Engineer: The target is the archaeal cell division protein SepF: MDLDLSDYEEVVENEPAEMYIRIAELNNLNDIPDLKKEIYNGNMLLVDISLIKQDKFNLDRAIKELKQVVEDTHGDIAGIGEDQIILAPMGVRINRSKIIGAKK

The starting minibinder is: MKKKIVTDTVEYEGKEYEVTAILRKDDKGNIEIRLKSKDKSFRELLKDKKTEQSVVAQLFANNDDLFKLFN

Structure prediction before any mutation:
């Protein structure tokens, strides 16, 4: 049960990277088809929404379309901070449990 | 190429696990991720790609500063 930093500092390259997150921007509604394509291909996205937030009407529409995308692909969506969202592909749930002192 | 290492506790199916994530930004701007754990049963769970993706999403959701390390 001792603390130990063994093995993960000196990784021998024996496998390619297991997964990655694609970074994207949502600036207008025309960006959504590309985001959907990435989710359909099984990729997870970290999407910056800072620019579209200034336009509540288009933001509301974009979020509604993204929710439809995750429903169609059986994925998930969650907000991160003020200006980002995560879109997760089929079968992936986003759990926001914080275990230190607070549960729900 | 910058490499970041974060160790955190995640919850999966009502149990807590310590996980170490090794993150690197690739040439295309994507974040590459490897997960390591000393818990053998958790390593077996991580072999499932969707389980691995769920754990990664939890790390980002619980550490909302994590993405800033690559900006």
């Amino acid at each position: 049960m001792d603390l130990d930093l063994s093995d993960y500092e000196e990784v021998v390259e024996n496998e390619p990277a297991e997964m990655y997150i694609r970074i994207a921007e949502l600036n207008n509604l025309n960006d959504i088809p590309d985001l959907k394509k990435e989710i359909y291909n099984g990729n997870m996205l970290l999407v910056d929404i800072s620019l579209i937030k200034q336009d509540k009407f288009n933001l509301d529409r974009a979020i509604k379309e993204l929710k439809q995308v995750v429903e169609d692909t059986h994925g998930d969506i969650a907000g991160i901070g003020e200006d980002q969202i995560i879109l997760a592909p089929m079968g992936v749930r986003i759990n926001r449990s914080k275990i230190i002192g607070a549960k729900k | 190429m910058k490499k970041k290492i974060v160790t955190d506790t995640v919850e999966y199916e009502g149990k807590e696990y310590e996980v170490t994530a090794i993150l690197r930004k690739d040439d295309k701007g994507n974040i590459e991720i490897r997960l390591k754990s000393k818990d053998k049963s958790f390593r077996e769970l991580l072999k499932d790609k969707k389980t691995e993706q769920s754990v990664v999403a939890q790390l980002f959701a619980n550490n909302d500063d994590l993405f800033k390390l690559f900006n």

Analyst: All structures and binding changes here are computational predictions, not measurements.

Engineer: The first round puts I31L in the binder's third strand and E52Y in its second helix. What happens?

Analyst: Predicted binding stays about level. Leu31 keeps the backbone hydrogen bond to target Ile21 and now packs against it as well as Ile23. Tyr52 removes a negative charge near target Glu18, but binder Val56 loses touch with Ile21. The starting design remains the running best.

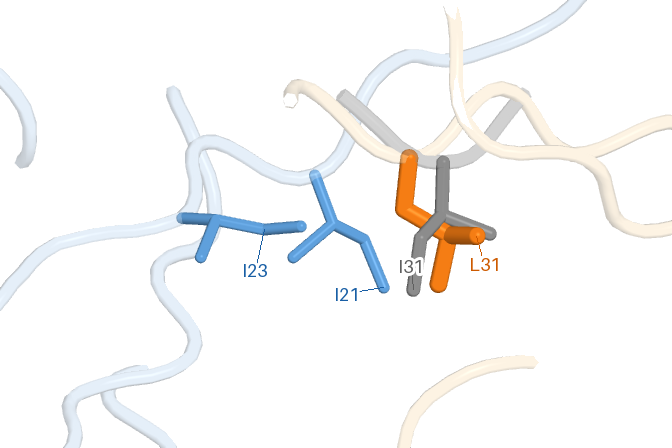
I31L beside target Ile21 and Ile23, with the old side chain gray, the new one orange and target residues blue. The close-ups each come from a single predicted structure, whose polar contacts are dashed; the text goes by what most predictions agree on, which may be fewer bonds.

Engineer: What about Q53L and Q58K, both in the second helix?

Analyst: They are predicted to impair binding. Gln53 rests against target Met19, Met44 and Val92 while hydrogen bonding to the Gly42 backbone, and Gln58 meets target Asn95. The variant cannot be placed reliably, so there are no new contacts to explain the loss.

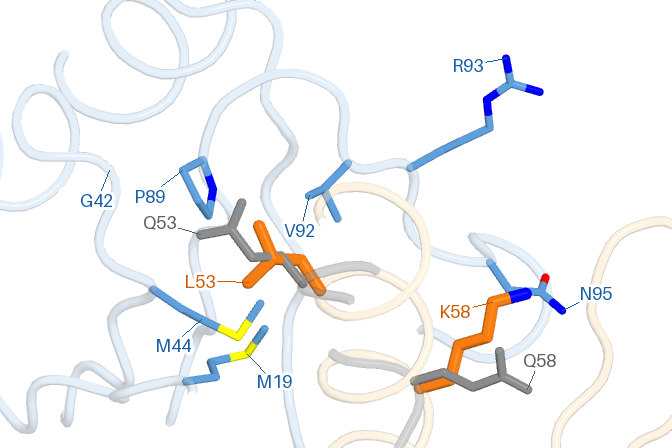
Q53L and Q58K with target Met19, Gly42, Met44, Val92 and Asn95.

Engineer: And I33V in the third strand, with E52Q and V56I in the second helix?

Analyst: That combination comes out behind in the prediction. All three original residues touch target Met19, and Ile33 and Val56 also reach Ile21. The new binding arrangement is uncertain, and no single edit can be blamed.

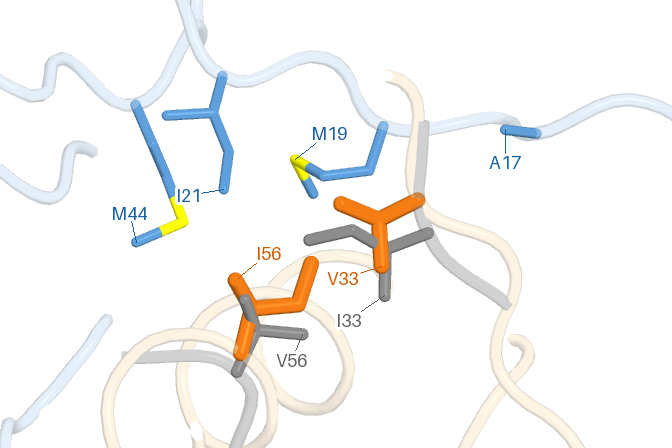
I33V and V56I near target Met19, Ile21 and Met44.

Engineer: Suppose Q53L is paired with its neighbor E52G.

Analyst: Expected affinity hardly moves. Leu53 keeps the packing against target Met19, Met44 and Val92 but cannot make the side-chain hydrogen bond to Gly42, and Gly52 only grazes Met19. The binder shifts, gaining contacts with target Met19 and Ile23 while losing others with Ile80 and Ile86, which may be an even trade.

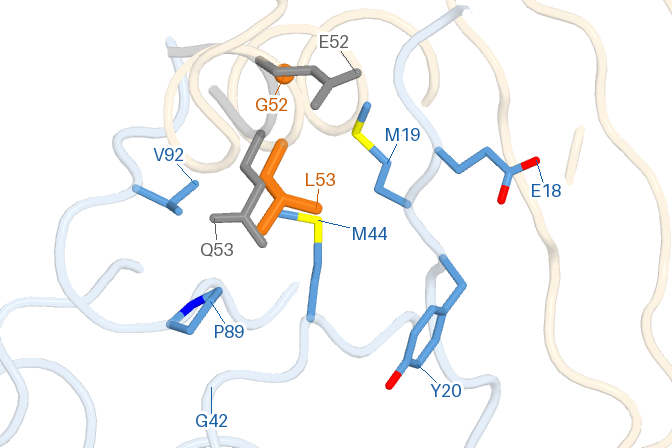
Q53L and E52G with target Glu18, Met19, Gly42, Met44 and Val92.

Engineer: What does reversing a charge in the second strand, E16K, do?

Analyst: It makes no real difference to the prediction. Glu16 lies against target Ile99, whereas Lys16 has no lasting partner, so that contact seems dispensable. The starting design is still the running best.

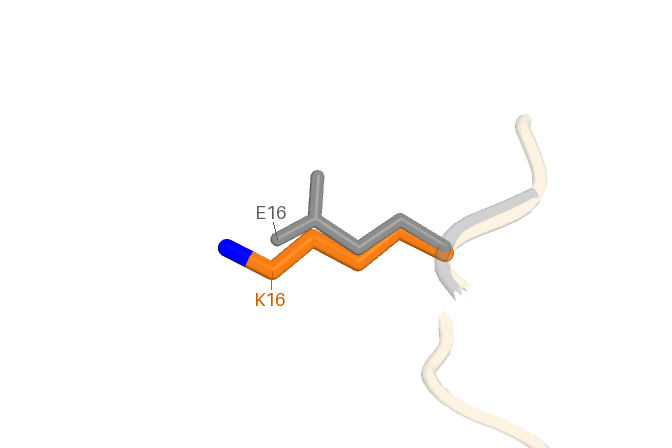
E16K, with the old binder overlaid on the new pose and no target residue near enough to draw.

Engineer: How do I33V and Q53M fare together?

Analyst: They are predicted to improve binding and become part of the running best. Val33 preserves the backbone hydrogen bond to target Met19 and the packing on Ile21. Met53 gives up the bond to target Gly42 but adds Pro89 to its contacts with Met19, Met44 and Val92. A flexible, nonpolar chain plausibly suits that greasy patch, though this round does not separate the edits.

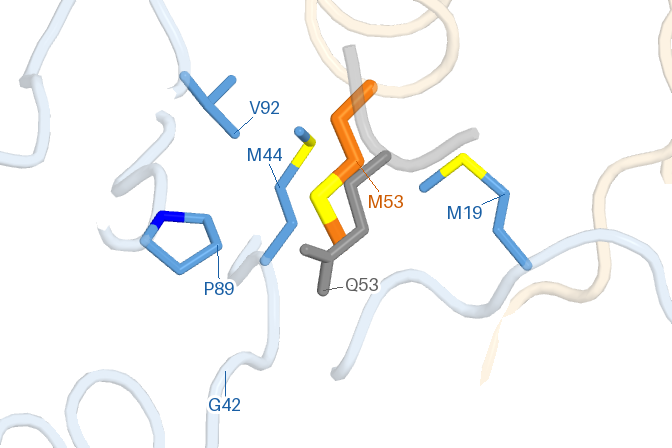
Q53M among target Met19, Gly42, Met44, Pro89 and Val92.

Engineer: What if that side chain is then shortened, with M53V alone?

Analyst: It is expected to reduce affinity, so methionine stays. Val53 touches the same target residues, and the binder's third strand even gains contacts, so the list of partners does not explain the loss. Perhaps short, branched valine fills the space less snugly.

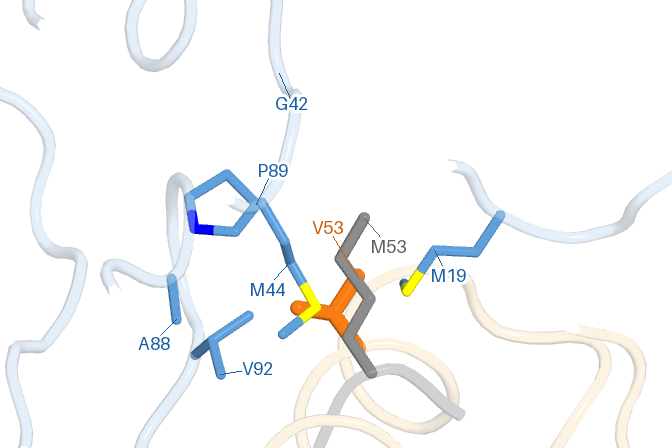
M53V surrounded by target Met19, Met44, Ala88, Pro89 and Val92.

Engineer: And I22M, in the second strand?

Analyst: The prediction is essentially unchanged, and the edit is dropped. Neither Ile22 in the running best nor its replacement holds a steady contact with the target.

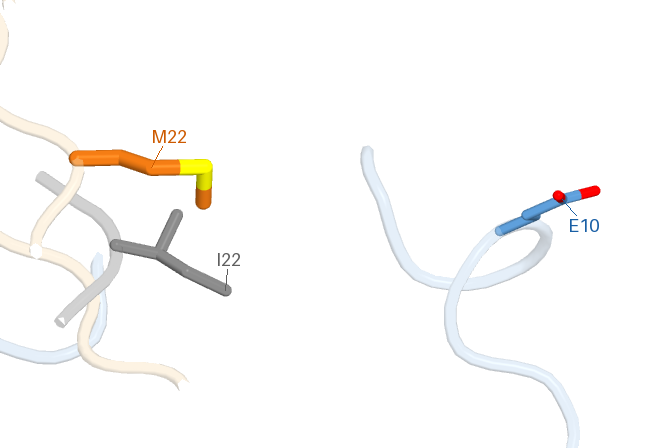
I22M with target Glu10.

Engineer: How about K36L, in the third strand?

Analyst: Predicted binding is about the same. Leu36 settles against target Tyr8, where Lys36 has no consistent partner in the running best, but the added contact brings no evident benefit. Lysine stays.

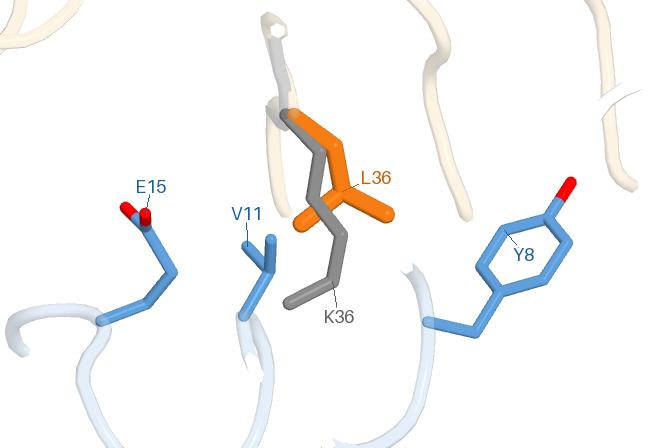
K36L near target Tyr8, Val11 and Glu15, with the old binder overlaid on the new pose.

Engineer: Next come D26E in the second strand, V33I in the third and D64M in a loop.

Analyst: Together they give a predicted loss. Glu26 loses a faint touch on target Tyr20, and Ile33 keeps valine's contacts. Met64 packs against target Ile80 and Gly81, which Asp64 only brushes, while binder Phe67 loses Ile80. Which edit does the harm is unclear.

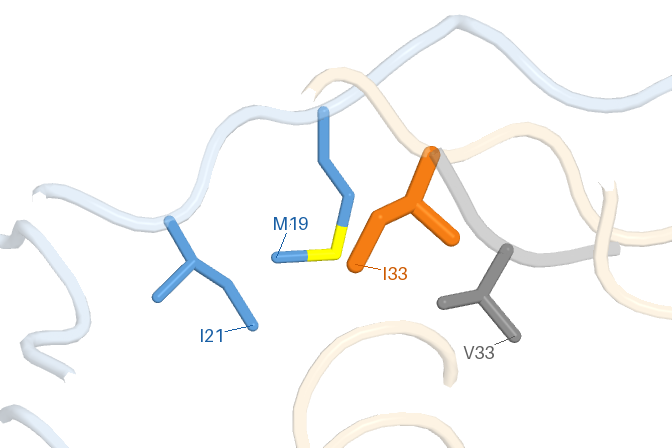
V33I beside target Met19 and Ile21.

Engineer: What happens with M53I, Q58S and F60K, all along the second helix?

Analyst: The predicted loss is large. In the running best, Met53 occupies its nonpolar patch, Gln58 meets target Asn95, and Phe60 lies against target Ile21 and Leu46. No dependable arrangement emerges for the variant. Putting a charged lysine against those hydrocarbon side chains is a plausible cause, but branching at position 53 could also contribute.

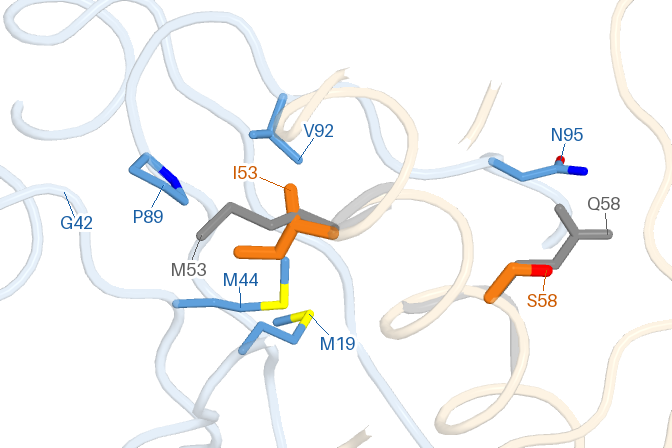
M53I and Q58S, with the variant overlaid on the earlier design's pose, near target Met19, Met44, Pro89, Val92 and Asn95.

Engineer: What about R34Q in the third strand, R43A in the first helix and the reversal M53Q?

Analyst: This variant comes out behind in the prediction. Gln34 trades arginine's salt bridges with target Glu15 and Glu18 for a hydrogen bond to the Glu15 backbone and packing on Pro16 and Ala17. Gln53 regains its bond to target Gly42, and binder position 43 has no stable contact either way. Lost charge pairing or a polar group in the nonpolar patch could be responsible.

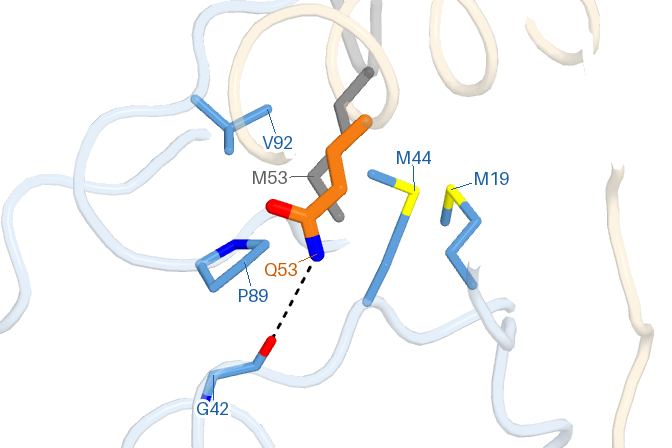
M53Q with target Met19, Gly42, Met44, Pro89 and Val92.

Engineer: And A61I on its own, in the second helix?

Analyst: It is expected to enhance affinity and joins the running best. Ala61 makes a backbone hydrogen bond to target Lys98, whereas Ile61 presses against target Ile80 and Ile94. The larger side chain probably covers nonpolar surface that alanine's methyl group cannot reach.

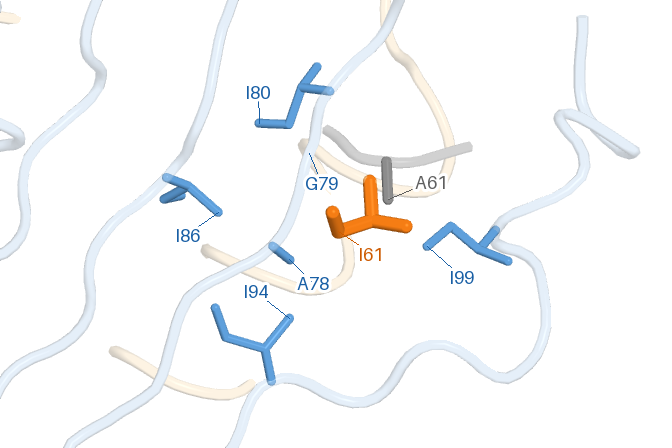
A61I among target Ile80, Ile86, Ile94 and Ile99.

Engineer: What does N62Q do at the next position?

Analyst: Predicted binding holds about steady, so the edit is not kept. Asn62 only skims target Lys98 and Lys103, while the longer Gln62 rests against Lys98. Binder Glu11 gains a hydrogen bond to target Ser97, but binder Ile61 loses target Ile80, and these changes may cancel.

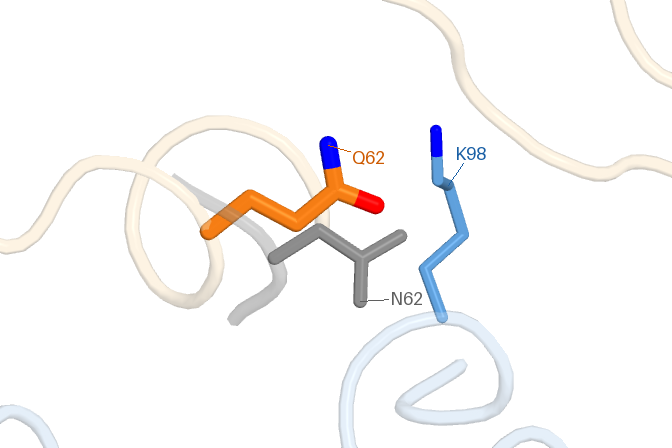
N62Q beside target Lys98.

Engineer: Suppose N62Q comes with F60M in the same helix and F70L in the third.

Analyst: The trio comes out ahead in the prediction, and all three are carried forward. Met60 keeps phenylalanine's contacts with target Ile21 and Leu46 and adds Ile80 and Ile86. Gln62 again meets target Lys98, while neither residue at position 70 has a regular partner. Elsewhere, binder Thr9 and Glu11 gain hydrogen bonds to target Lys98 and Ser97, respectively. Since N62Q alone is neutral, methionine's fit in the nonpolar cluster is an appealing explanation, though it is not isolated.

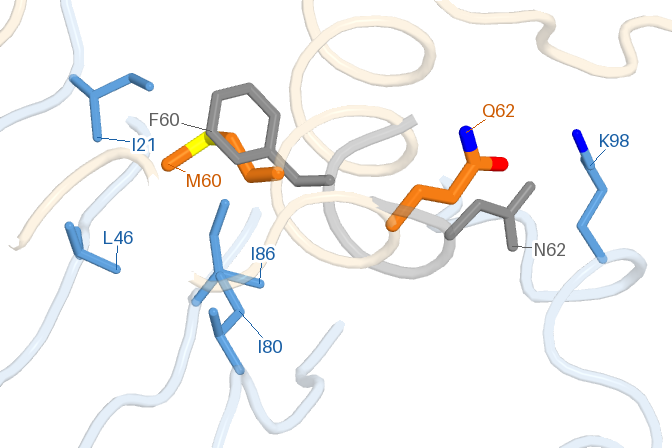
F60M and N62Q with target Ile21, Leu46, Ile80, Ile86 and Lys98.

Engineer: How about N30S in the third strand, with K50R and V56H in the second helix?

Analyst: They are predicted to impair binding severely. Before the edits, Asn30 touches target Arg22 and hydrogen bonds to the Ile23 backbone, Lys50 lies along target Gly91 and Val92, and Val56 sits against target Met19 and Met44. The variant's placement is too uncertain to give new contacts. A bulky, polar histidine may fit poorly beside the two methionines, but the other edits cannot be cleared.

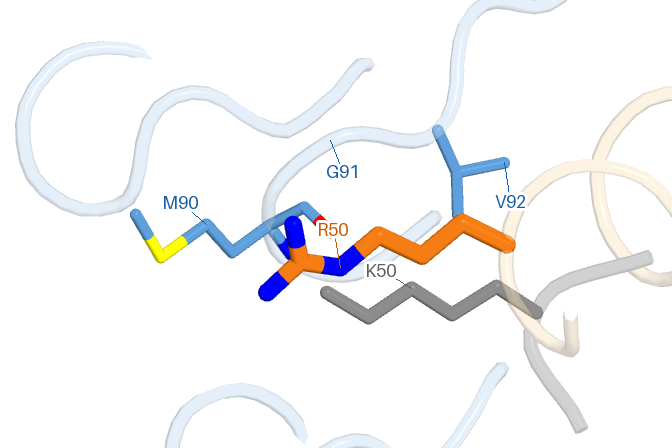
K50R near target Met90, Gly91 and Val92.

Engineer: And D26N in the second strand, with S54A in the second helix?

Analyst: Expected affinity is much the same, and the running best stands. Asn26 has a looser hold on target Tyr20 than aspartate does, and Ala54 lacks serine's hydrogen bond to the backbone of target Arg93. Binder Thr9 also loses its bond to target Lys98. None of these interactions appears essential.

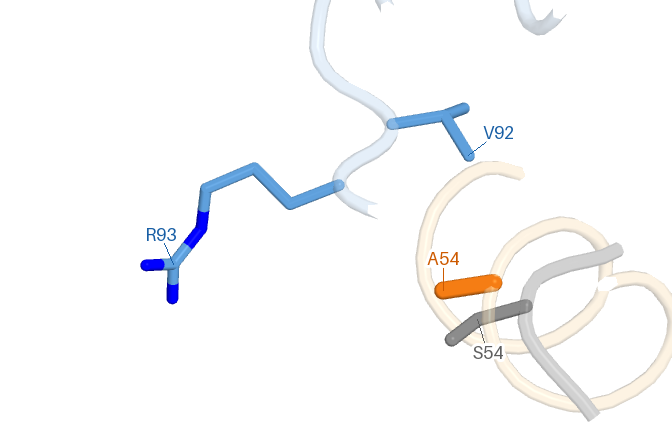
S54A beside target Val92 and Arg93.

Engineer: What do D26S, R34Y and M53Y give?

Analyst: A predicted loss. Ser26 lets go of target Tyr20, while Tyr34 lies against target Val12, Pro16 and Ala17, where Arg34 now only grazes Ala17 and Glu18. Tyr53 keeps methionine's partners, but binder Lys50 loses target Val92 and binder Val56 loses target Met44. The rigid ring may hold the helix away from that patch, although the other edits could share the blame.

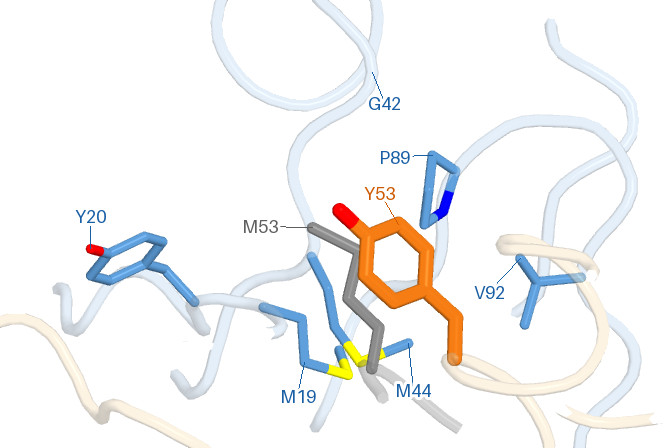
M53Y among target Met19, Tyr20, Met44, Pro89 and Val92.

Engineer: What about N30I in the third strand, V56A in the second helix and F67Y in the third helix?

Analyst: They bring a predicted gain and enter the running best. Ile30 loses asparagine's hydrogen bond to target Ile23 but covers Tyr20 as well as Arg22, and binder Gly29 now pairs its backbone with Ile23. Ala56 keeps target Met19 and gives up Met44. Tyr67 retains target Leu46 and Gln84, adds Ile23, and hydrogen bonds to Asp48, which phenylalanine's side chain cannot do. That bond and the longer strand pairing may outweigh lost contacts with target Ser97, Lys98 and Ile99, but no edit can take sole credit.

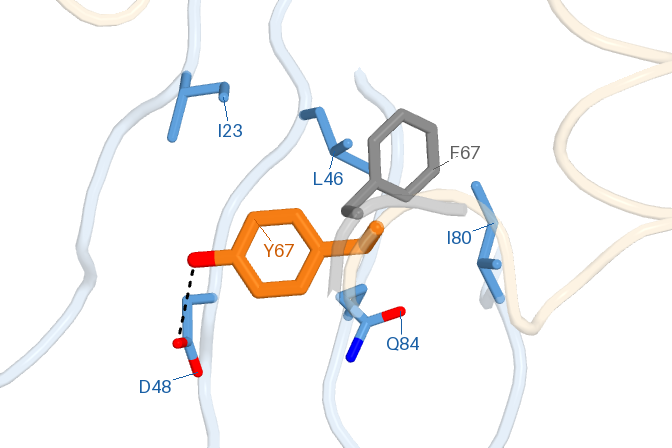
F67Y with target Ile23, Leu46, Asp48, Ile80 and Gln84.

Engineer: Which design is the best overall?

Analyst: The one carrying N30I, I33V, Q53M, V56A, F60M, A61I, N62Q, F67Y and F70L. It comes out far ahead of the starting design in the prediction, and its interface is modelled with confidence.

Its sequence is: MKKKIVTDTVEYEGKEYEVTAILRKDDKGIIEVRLKSKDKSFRELLKDKKTEMSVAAQLMIQNDDLYKLLN

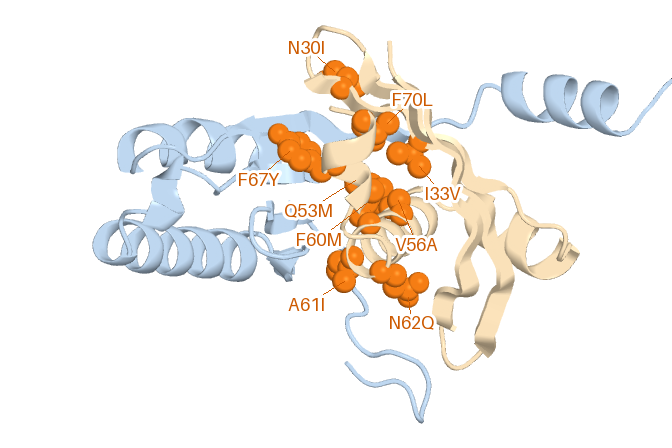
The whole final complex, with the target pale blue, the binder pale orange and side chains that differ from the start as orange spheres.

Engineer: So what does this target want from a binder?

Analyst: The predictions favor a strand paired with the target's sheet and a helix laid over the adjoining nonpolar surface. Binder Gly29, Ile31 and Val33 make backbone hydrogen bonds to target Ile23, Ile21 and Met19, respectively, while binder Arg34 offers a positive charge to target Glu18.

On the helix, they favor flexible methionine at position 53, against target Met19, Met44, Pro89 and Val92, and isoleucine over alanine at 61, against target Ile80. Methionine at 60, isoleucine at 30, a small residue at 56 and a tyrosine at 67 that can hydrogen bond to target Asp48 are also favored, though only as parts of combinations.

They disfavor valine at 53 and, less certainly, glutamine, isoleucine or tyrosine there. The largest predicted losses come with combinations that put lysine at 60 or histidine at 56, which suggests keeping charged or bulky polar groups off the helix's nonpolar face.